Q: The target is a DUF3168 domain-containing protein.

Target sequence: MPDSIREQVVQAFADRLNAKRGEQLDSEQELPARVIWDPSETAEKLKYRKYEMTLTLNVGEMAKRDLTINSSVQGNQMLAALLDNALASDQTLGGLCKHISYTDSVLDSPDGGQNEMIILVTFQVVYETSNTSPYE

Starting binder sequence: HRRRIEIRAQEISGTIMIVIRFDDGRSILLLMPADPEARIRTRVFGHDLVFSYADDHITVDDGREAHTFPVGTSLDLELN

Predicted starting complex, target first:
Amino acid sequence: MPDSIREQVVQAFADRLNAKRGEQLDSEQELPARVIWDPSETAEKLKYRKYEMTLTLNVGEMAKRDLTINSSVQGNQMLAALLDNALASDQTLGGLCKHISYTDSVLDSPDGGQNEMIILVTFQVVYETSNTSPYE
Amino acid sequence: HRRRIEIRAQEISGTIMIVIRFDDGRSILLLMPADPEARIRTRVFGHDLVFSYADDHITVDDGREAHTFPVGTSLDLELN
């Protein structure tokens, strides 16, 4: 069974970020770790039987807390590295999509003895597909 | 006694980020759509925790009772 364009996009982005597919991270696994999840997608009809798809991707990252720096500093470092990995090279994913945009992020870093720093980053990926086939 | 957790929830771009923090320093990240029909579950201390979302609130059902708290806040929960 061939992969849909959506599946190819998600997997290419996952490979770029060295992220596993999923919606859960547990600090008992080896850290740092990333997960990527594709919770939603919207379609807009174009002329000549095409859709323009806007795919929402969430990337979660968990890393051991670096107690030598402020948690916000660590969170910003994690965010910057993730954004650089995602966006510094070919934003068409080898021609699979039109572009990738960073949209939002959240840092979860309450102080007080926490062992992990966690961030969530949201991207939108725009690609085209046939209105009758997810493979084209 | 050591079965206490803190559950935090935040919304970003239609996704609910749930972080469970344990007293021993363990953490779990869960992601769920901000959709009243969505459910996500995880197993903690032998309990199935089922999370749902409605009206800017998260509900956590631990198999015995349901606890509700606003998105953007946290819940301290003790599991027996």
């Amino acid at each position: 069974m061939p992969d849909s364009i959506r599946e190819q996009v998600v997997q290419a982005f996952a490979d770029r970020l060295n992220a596993k597919r999923g919606e859960q991270l547990d600090s008992e696994q080896e850290l740092p770790a990333r997960v990527i999840w594709d919770p939603s997608e919207t379609a807009e009809k174009l002329k000549y039987r095409k859709y323009e798809m806007t795919l929402t991707l969430n990337v979660g990252e968990m890393a051991k807390r670096d107690l030598t720096i402020n948690s916000s500093v660590q969170g910003n470092q994690m965010l910057a590295a993730l954004l650089d990995n995602a966006l510094a090279s070919d934003q068409t994913l080898g021609g699979l999509c039109k572009h990738i945009s960073y949209t939002d992020s959240v840092l979860d870093s309450p102080d007080g003895g926490q062992n992990e720093m966690i961030i969530l980053v949201t991207f939108q990926v725009v690609y085209e597909t046939s209105n009758t086939s997810p493979y084209e | 006694h050591r079965r206490r957790i803190e559950i935090r929830a935040q919304e970003i771009s239609g996704t609910i980020m749930i972080v469970i923090r344990f007293d021993d320093g363990r953490s779990i990240l869960l992601l769920m759509p901000a959709d009243p029909e969505a459910r996500i579950r995880t197993r903690v201390f032998g309990h199935d925790l089922v999370f749902s979302y409605a009206d800017d609130h998260i509900t956590v059902d631990d198999g015995r009772e349901a606890h509700t708290f606003p998105v953007g806040t946290s819940l301290d929960l003790e599991l027996n």

A: All structures and binding outcomes here are computed predictions, not measurements.

Q: Binder Leu30, in strand 3, rests against target Gln24. Is predicted binding up, down or flat after Leu30→Val?

A: Flat, so the start remains the reference, the best design so far. Valine still reaches Gln24, which apparently suffices.

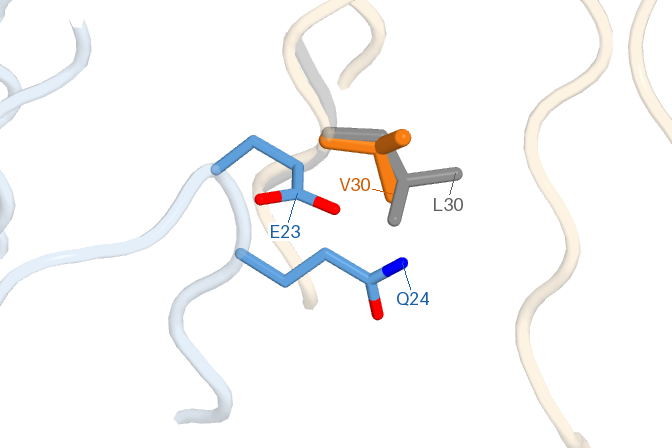
Leu30→Val near target Glu23 and Gln24, with the old side chain gray, the new orange and target residues blue. Only one of the repeated predictions is pictured each time, with dashes for its possible hydrogen bonds; the text goes by what most predictions agree on, which may be fewer bonds.

Q: Binder Arg41, in strand 4, grazes target Gln24. What is the net effect of Arg41→Ile?

A: None is predicted, and the reference stays. Isoleucine is just as peripheral.

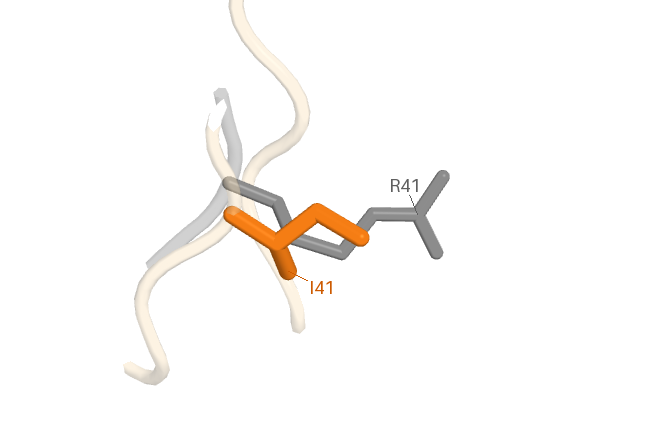
Arg41→Ile, with no target residue near enough to draw.

Q: Binder Glu6, in strand 1, has no steady target contact. Would binding suffer with Glu6→Arg?

A: No, predicted binding improves, making this the reference. Arginine forms a salt bridge with target Asp111, so a positive charge probably suits that acidic loop.

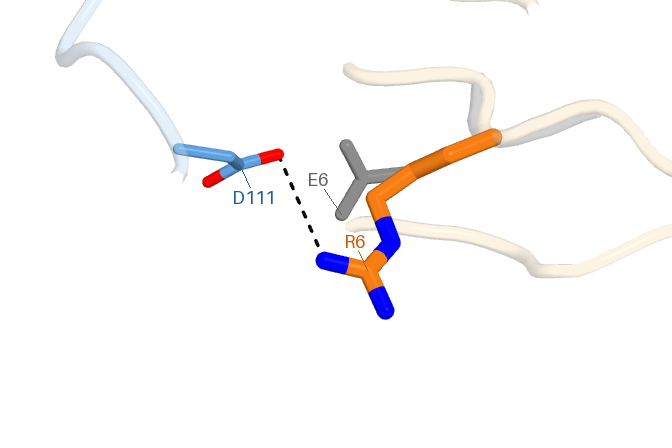
Glu6→Arg beside target Asp111.

Q: In strand 2, binder Val19 and Arg21 both contact target Asp108 and Ile118, while binder Asp24, in a loop, has no steady partner. What is expected of Val19→Asn/Arg21→Lys/Asp24→Ser?

A: It is expected to diminish binding and is dropped. Asn19 meets target Pro110, and Lys21 pairs with target Glu116 instead of Asp108. Losing valine's nonpolar packing may matter, though no mutation is isolated.

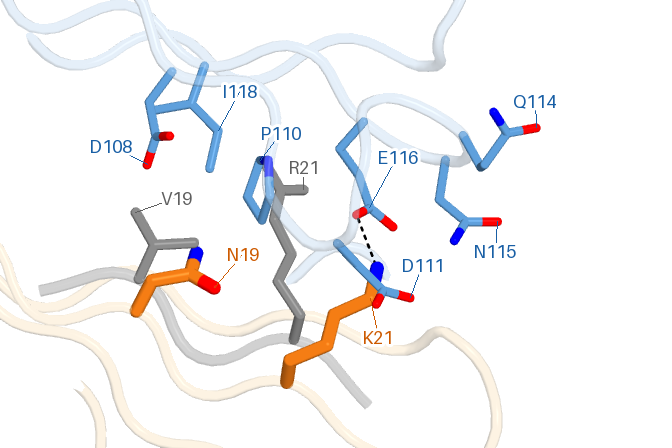
Val19→Asn/Arg21→Lys among target Asp108, Pro110, Glu116 and Ile118.

Q: Binder Arg21 salt-bridges target Asp108 and hydrogen-bonds to the backbone of target Glu116. Is binding increased, decreased or unchanged by Arg21→Ala?

A: Unchanged in the prediction, so the reference stands. Alanine makes little contact, but new backbone hydrogen bonds from binder Asp24 and Gly25 to target Asn115 may compensate.

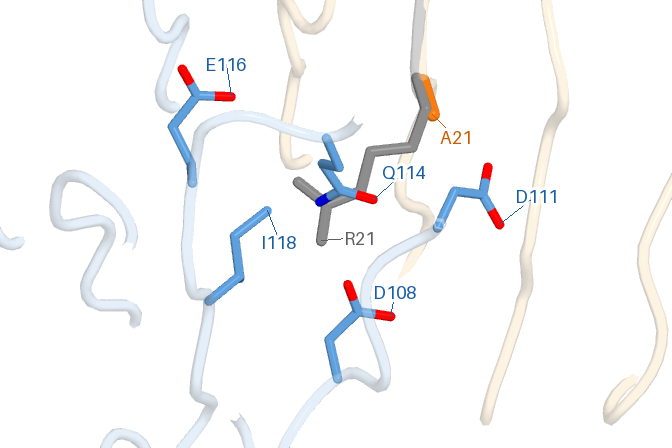
Arg21→Ala near target Asp108, Glu116 and Ile118.

Q: Binder Ile12, in strand 1, lies against target Asp104, Ser105, Val106 and Leu120. Up, down or flat after Ile12→Leu?

A: Predicted flat, so it is not kept. Leucine, similarly sized and nonpolar, covers the same patch.

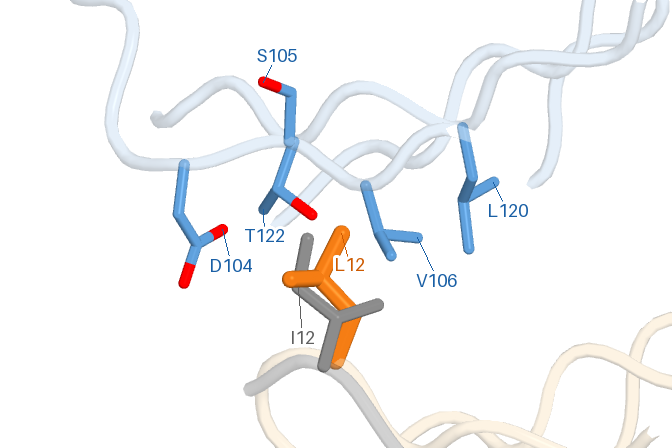
Ile12→Leu against target Asp104, Ser105, Val106 and Leu120.

Q: Binder Leu29, in strand 3, pairs backbones with target Leu25 and nestles against it and Ile118. What is the net effect of Leu29→Val?

A: A net loss in predicted binding, so leucine stays. Those contacts persist, but the shorter valine may fill this hydrophobic spot less well.

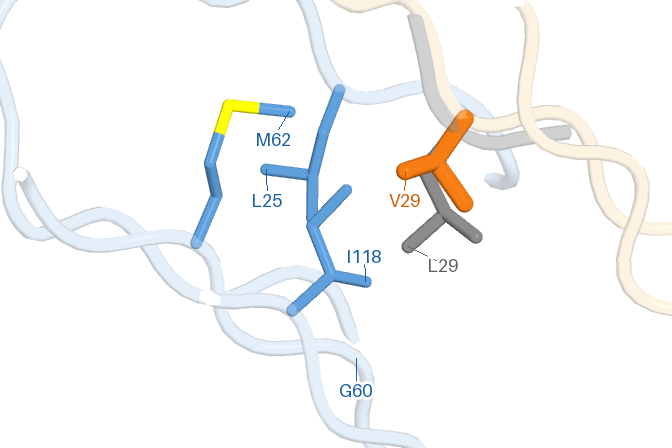
Leu29→Val near target Leu25, Gly60, Met62 and Ile118.

Q: Binder Ser27, in strand 3, hydrogen-bonds to target Ser27 and Glu116. Binder Thr42 skims target Gln24, and binder Ala54 lacks a steady contact. Would binding suffer with Ser27→Ala/Thr42→Val/Ala54→Arg?

A: No, it is predicted to hold steady, and the reference stays. Ala27 loses target Glu116 but keeps the backbone pairing, which may matter more. The other two gain no contacts.

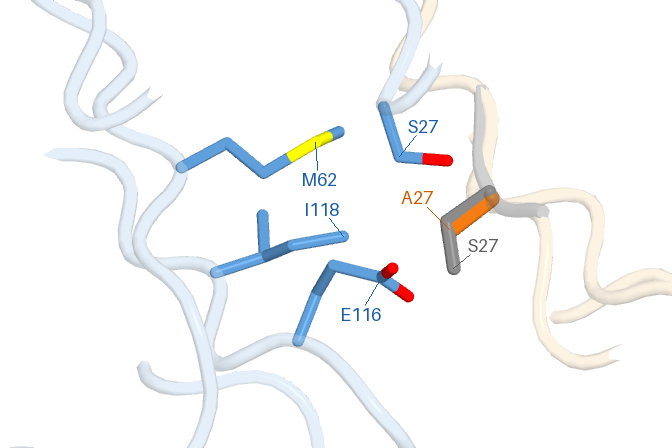
Ser27→Ala near target Ser27 and Glu116.

Q: Binder Ile12 covers the patch around target Val106, Val19 touches target Asp108 and Ile118, and Arg41 is peripheral. What is expected of Ile12→Phe/Val19→Lys/Arg41→His?

A: Weaker binding is expected, so it is set aside. Phe12 keeps the same partners and His41 stays marginal. Lys19 leaves target Ile118 and takes over binder Arg21's salt bridge to target Asp108. Position 19 may prefer a nonpolar residue, though phenylalanine's bulk could also hurt.

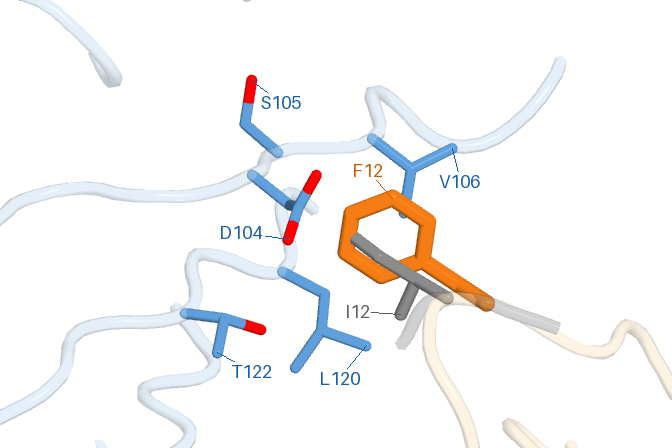
Ile12→Phe against target Asp104, Val106 and Leu120.

Q: Binder Met17, in strand 2, sits on target Val106 and Leu120. How would you classify binding after Met17→Trp?

A: Decreased in the prediction, so methionine stays. Tryptophan keeps Leu120 but loses Val106, perhaps because a rigid ring adapts less well than a flexible chain.

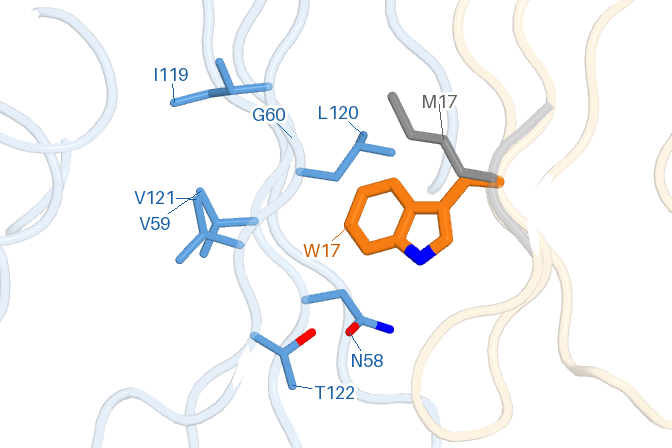
Met17→Trp near target Asn58, Gly60 and Leu120.

Q: Binder Leu31, in strand 3, pairs backbones with target Glu23 and presses against target Trp37 and Leu120. Up, down or flat after Leu31→Tyr?

A: Predicted sharply down, and the reference holds. Tyrosine adds contacts with target Val35 and Asn58, while binder Thr15 loses target Trp37. The larger, polar ring probably crowds a site that fits leucine.

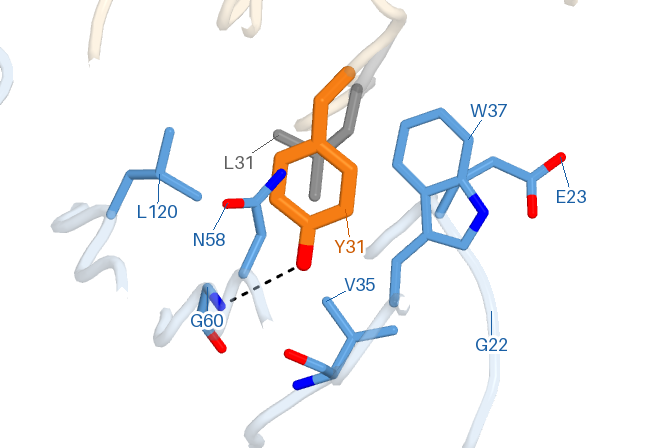
Leu31→Tyr among target Glu23, Val35, Trp37, Asn58 and Leu120.

Q: Binder Arg26, in strand 3, salt-bridges target Asp26 and Glu28. Binder Ile12 occupies its patch, and Val44 has no steady partner. What is the net effect of Ile12→Leu/Arg26→Gly/Val44→Ala?

A: A predicted net gain, and this becomes the reference. Gly26 gives up the bridges, Ala44 stays off the interface, and binder Leu29 now reaches target Gly60. Leu12 keeps the same contacts and is neutral alone, suggesting the other mutations contribute. Glycine may let the strand settle better.

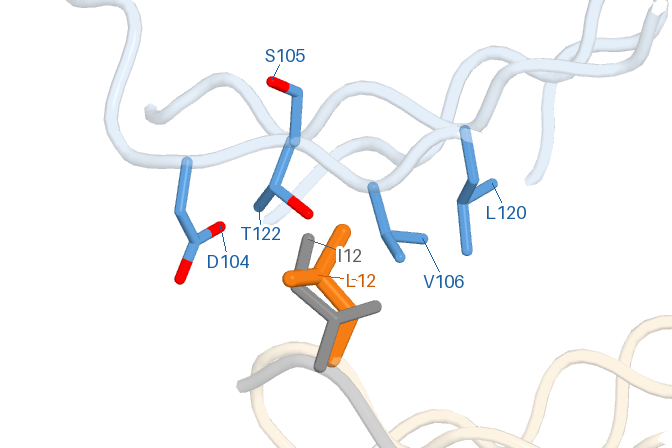
Ile12→Leu beside target Asp104, Ser105, Val106 and Leu120.

Q: Binder Leu12 covers that same patch, Phe22 brushes target Gln114, and Pro33 leans on target Trp37. Would binding suffer with Leu12→Ile/Phe22→Lys/Pro33→Ala?

A: No, modelled binding improves, and this step becomes the reference. Ile12 and Ala33 make less contact, while Lys22, in strand 2, salt-bridges target Glu28. That charge pair is a plausible cause, though not isolated.

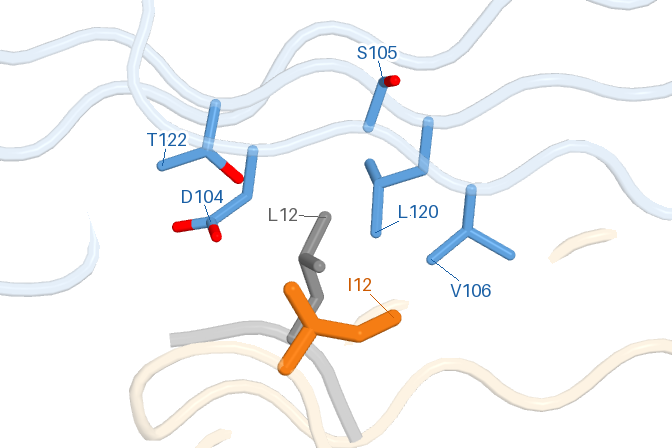
Leu12→Ile near target Asp104, Val106 and Leu120.

Q: Binder Arg6 pairs with target Asp111, Gln10 grazes target Val106 and Asp108, and Ile28 skims target Leu25, Asp26 and Met62. What is expected of Arg6→His/Gln10→Tyr/Ile28→Trp?

A: Binding is expected to fall steeply, so none is kept. His6 loses the salt bridge, Tyr10 hydrogen-bonds to target Asp108, and Trp28 makes broad contact as the binder shifts position. Both the lost charge and the added bulk could be responsible.

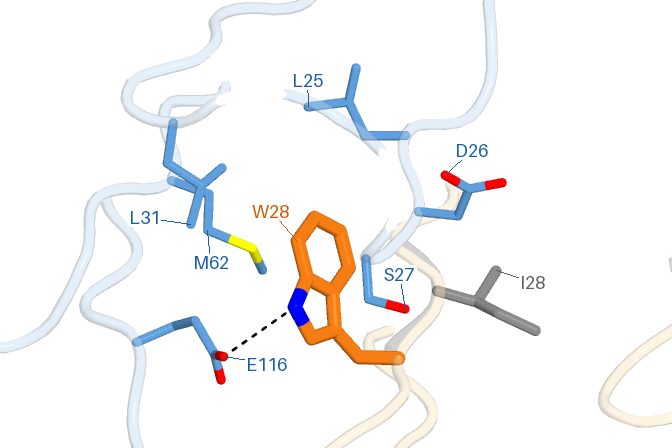
Ile28→Trp near target Leu25, Ser27, Met62 and Glu116, with the old binder overlaid on the new pose.

Q: Binder Arg8, in strand 1, salt-bridges target Asp108. Binder Ser27 bonds to target Ser27 and Glu116, and Met32 hardly reaches target Trp37. How would you classify binding after Arg8→Glu/Ser27→Asn/Met32→Tyr?

A: Greatly decreased in the prediction, so the reference stays. Asn27 keeps the backbone pairing and Tyr32 remains marginal. Glu8 puts a negative charge beside target Asp108, making repulsion the likeliest explanation, though the mutations are not separated.

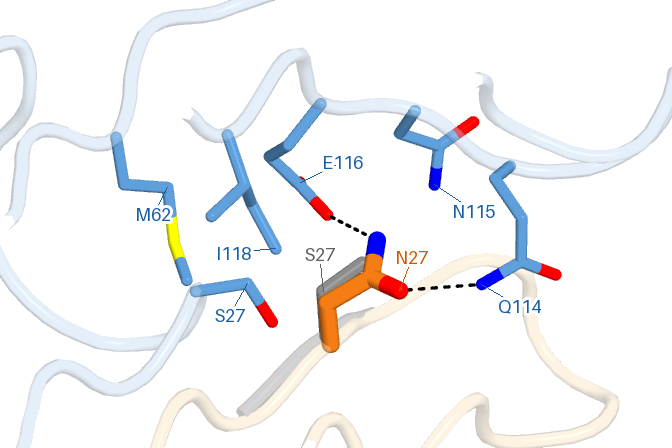
Ser27→Asn near target Ser27, Gln114, Glu116 and Ile118.

Q: Binder Ala33 only brushes target Trp37, and binder Asp48 and Asp61 have no steady contacts. Up, down or flat after Ala33→Pro/Asp48→Glu/Asp61→Arg?

A: Predicted flat, leaving the reference as it is. Proline regains its packing against Trp37, seemingly to little benefit, and the others stay off the interface.

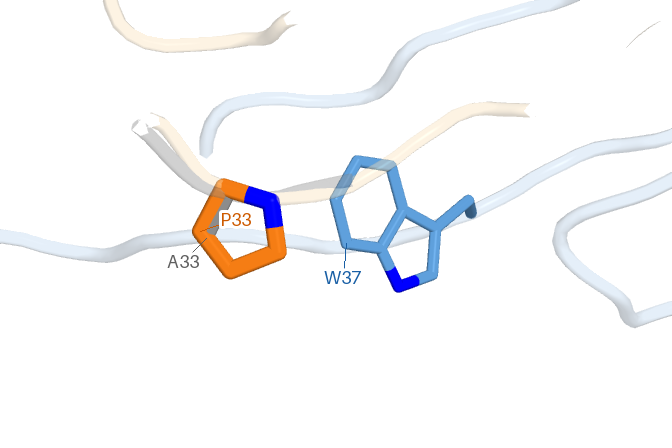
Ala33→Pro beside target Trp37.

Q: Binder Arg6 pairs with target Asp111, Leu29 fits against target Leu25, Gly60 and Ile118, and Ile40 grazes target Glu23. What is the net effect of Arg6→Asp/Leu29→Ile/Ile40→Leu?

A: A large predicted loss, so it is dropped. Asp6 and Leu40 make no steady contact, and Ile29 loses target Gly60. Earlier single mutations suggest that both the missing salt bridge and a beta-branched residue at 29 contribute.

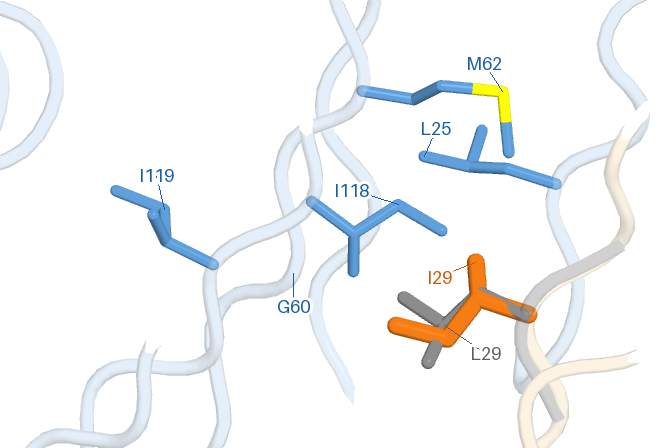
Leu29→Ile near target Leu25, Gly60 and Ile118.

Q: Which design ranks best overall?

A: The one carrying Glu6→Arg/Phe22→Lys/Arg26→Gly/Pro33→Ala/Val44→Ala. It is predicted to bind far better than the start, with a confidently modelled interface.

Its sequence: HRRRIRIRAQEISGTIMIVIRKDDGGSILLLMAADPEARIRTRAFGHDLVFSYADDHITVDDGREAHTFPVGTSLDLELN

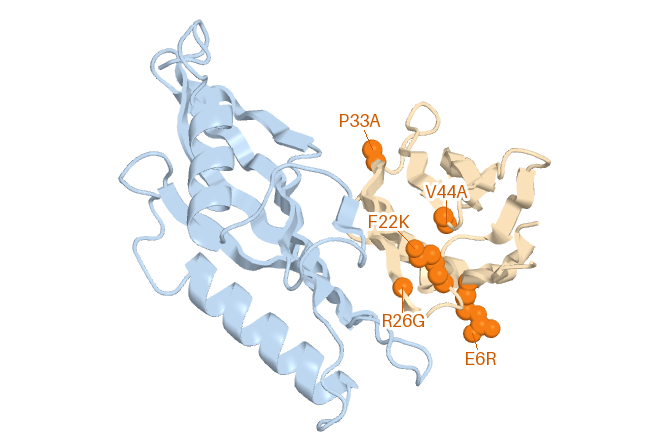
The final complex, with the target pale blue, the binder pale orange and side chains differing from the start as orange spheres.

Q: What does this target want from a binder?

A: The predictions favor a strand whose backbone pairs with the target's, joining binder positions 27, 29 and 31 to target Ser27, Leu25 and Glu23. They also favor moderately sized nonpolar side chains over target Leu25, Trp37, Val106, Ile118 and Leu120: binder Leu29, Leu31, Met17, probably Val19, and isoleucine or leucine at 12. Binder Ser13 and Thr15 add hydrogen bonds to target Asp104 and Asn58.

Around that core, they favor positive charges facing acids: binder Arg6 with target Asp111 and, less certainly, Arg8 with target Asp108 and Lys22 with target Glu28. Not every salt bridge is needed, as binder positions 21 and 26 suggest. The predictions argue against large aromatics at binder positions 17 and 31, beta-branching at 29, acids at 6 and probably 8, and possibly polar residues at 19 or bulk at 28.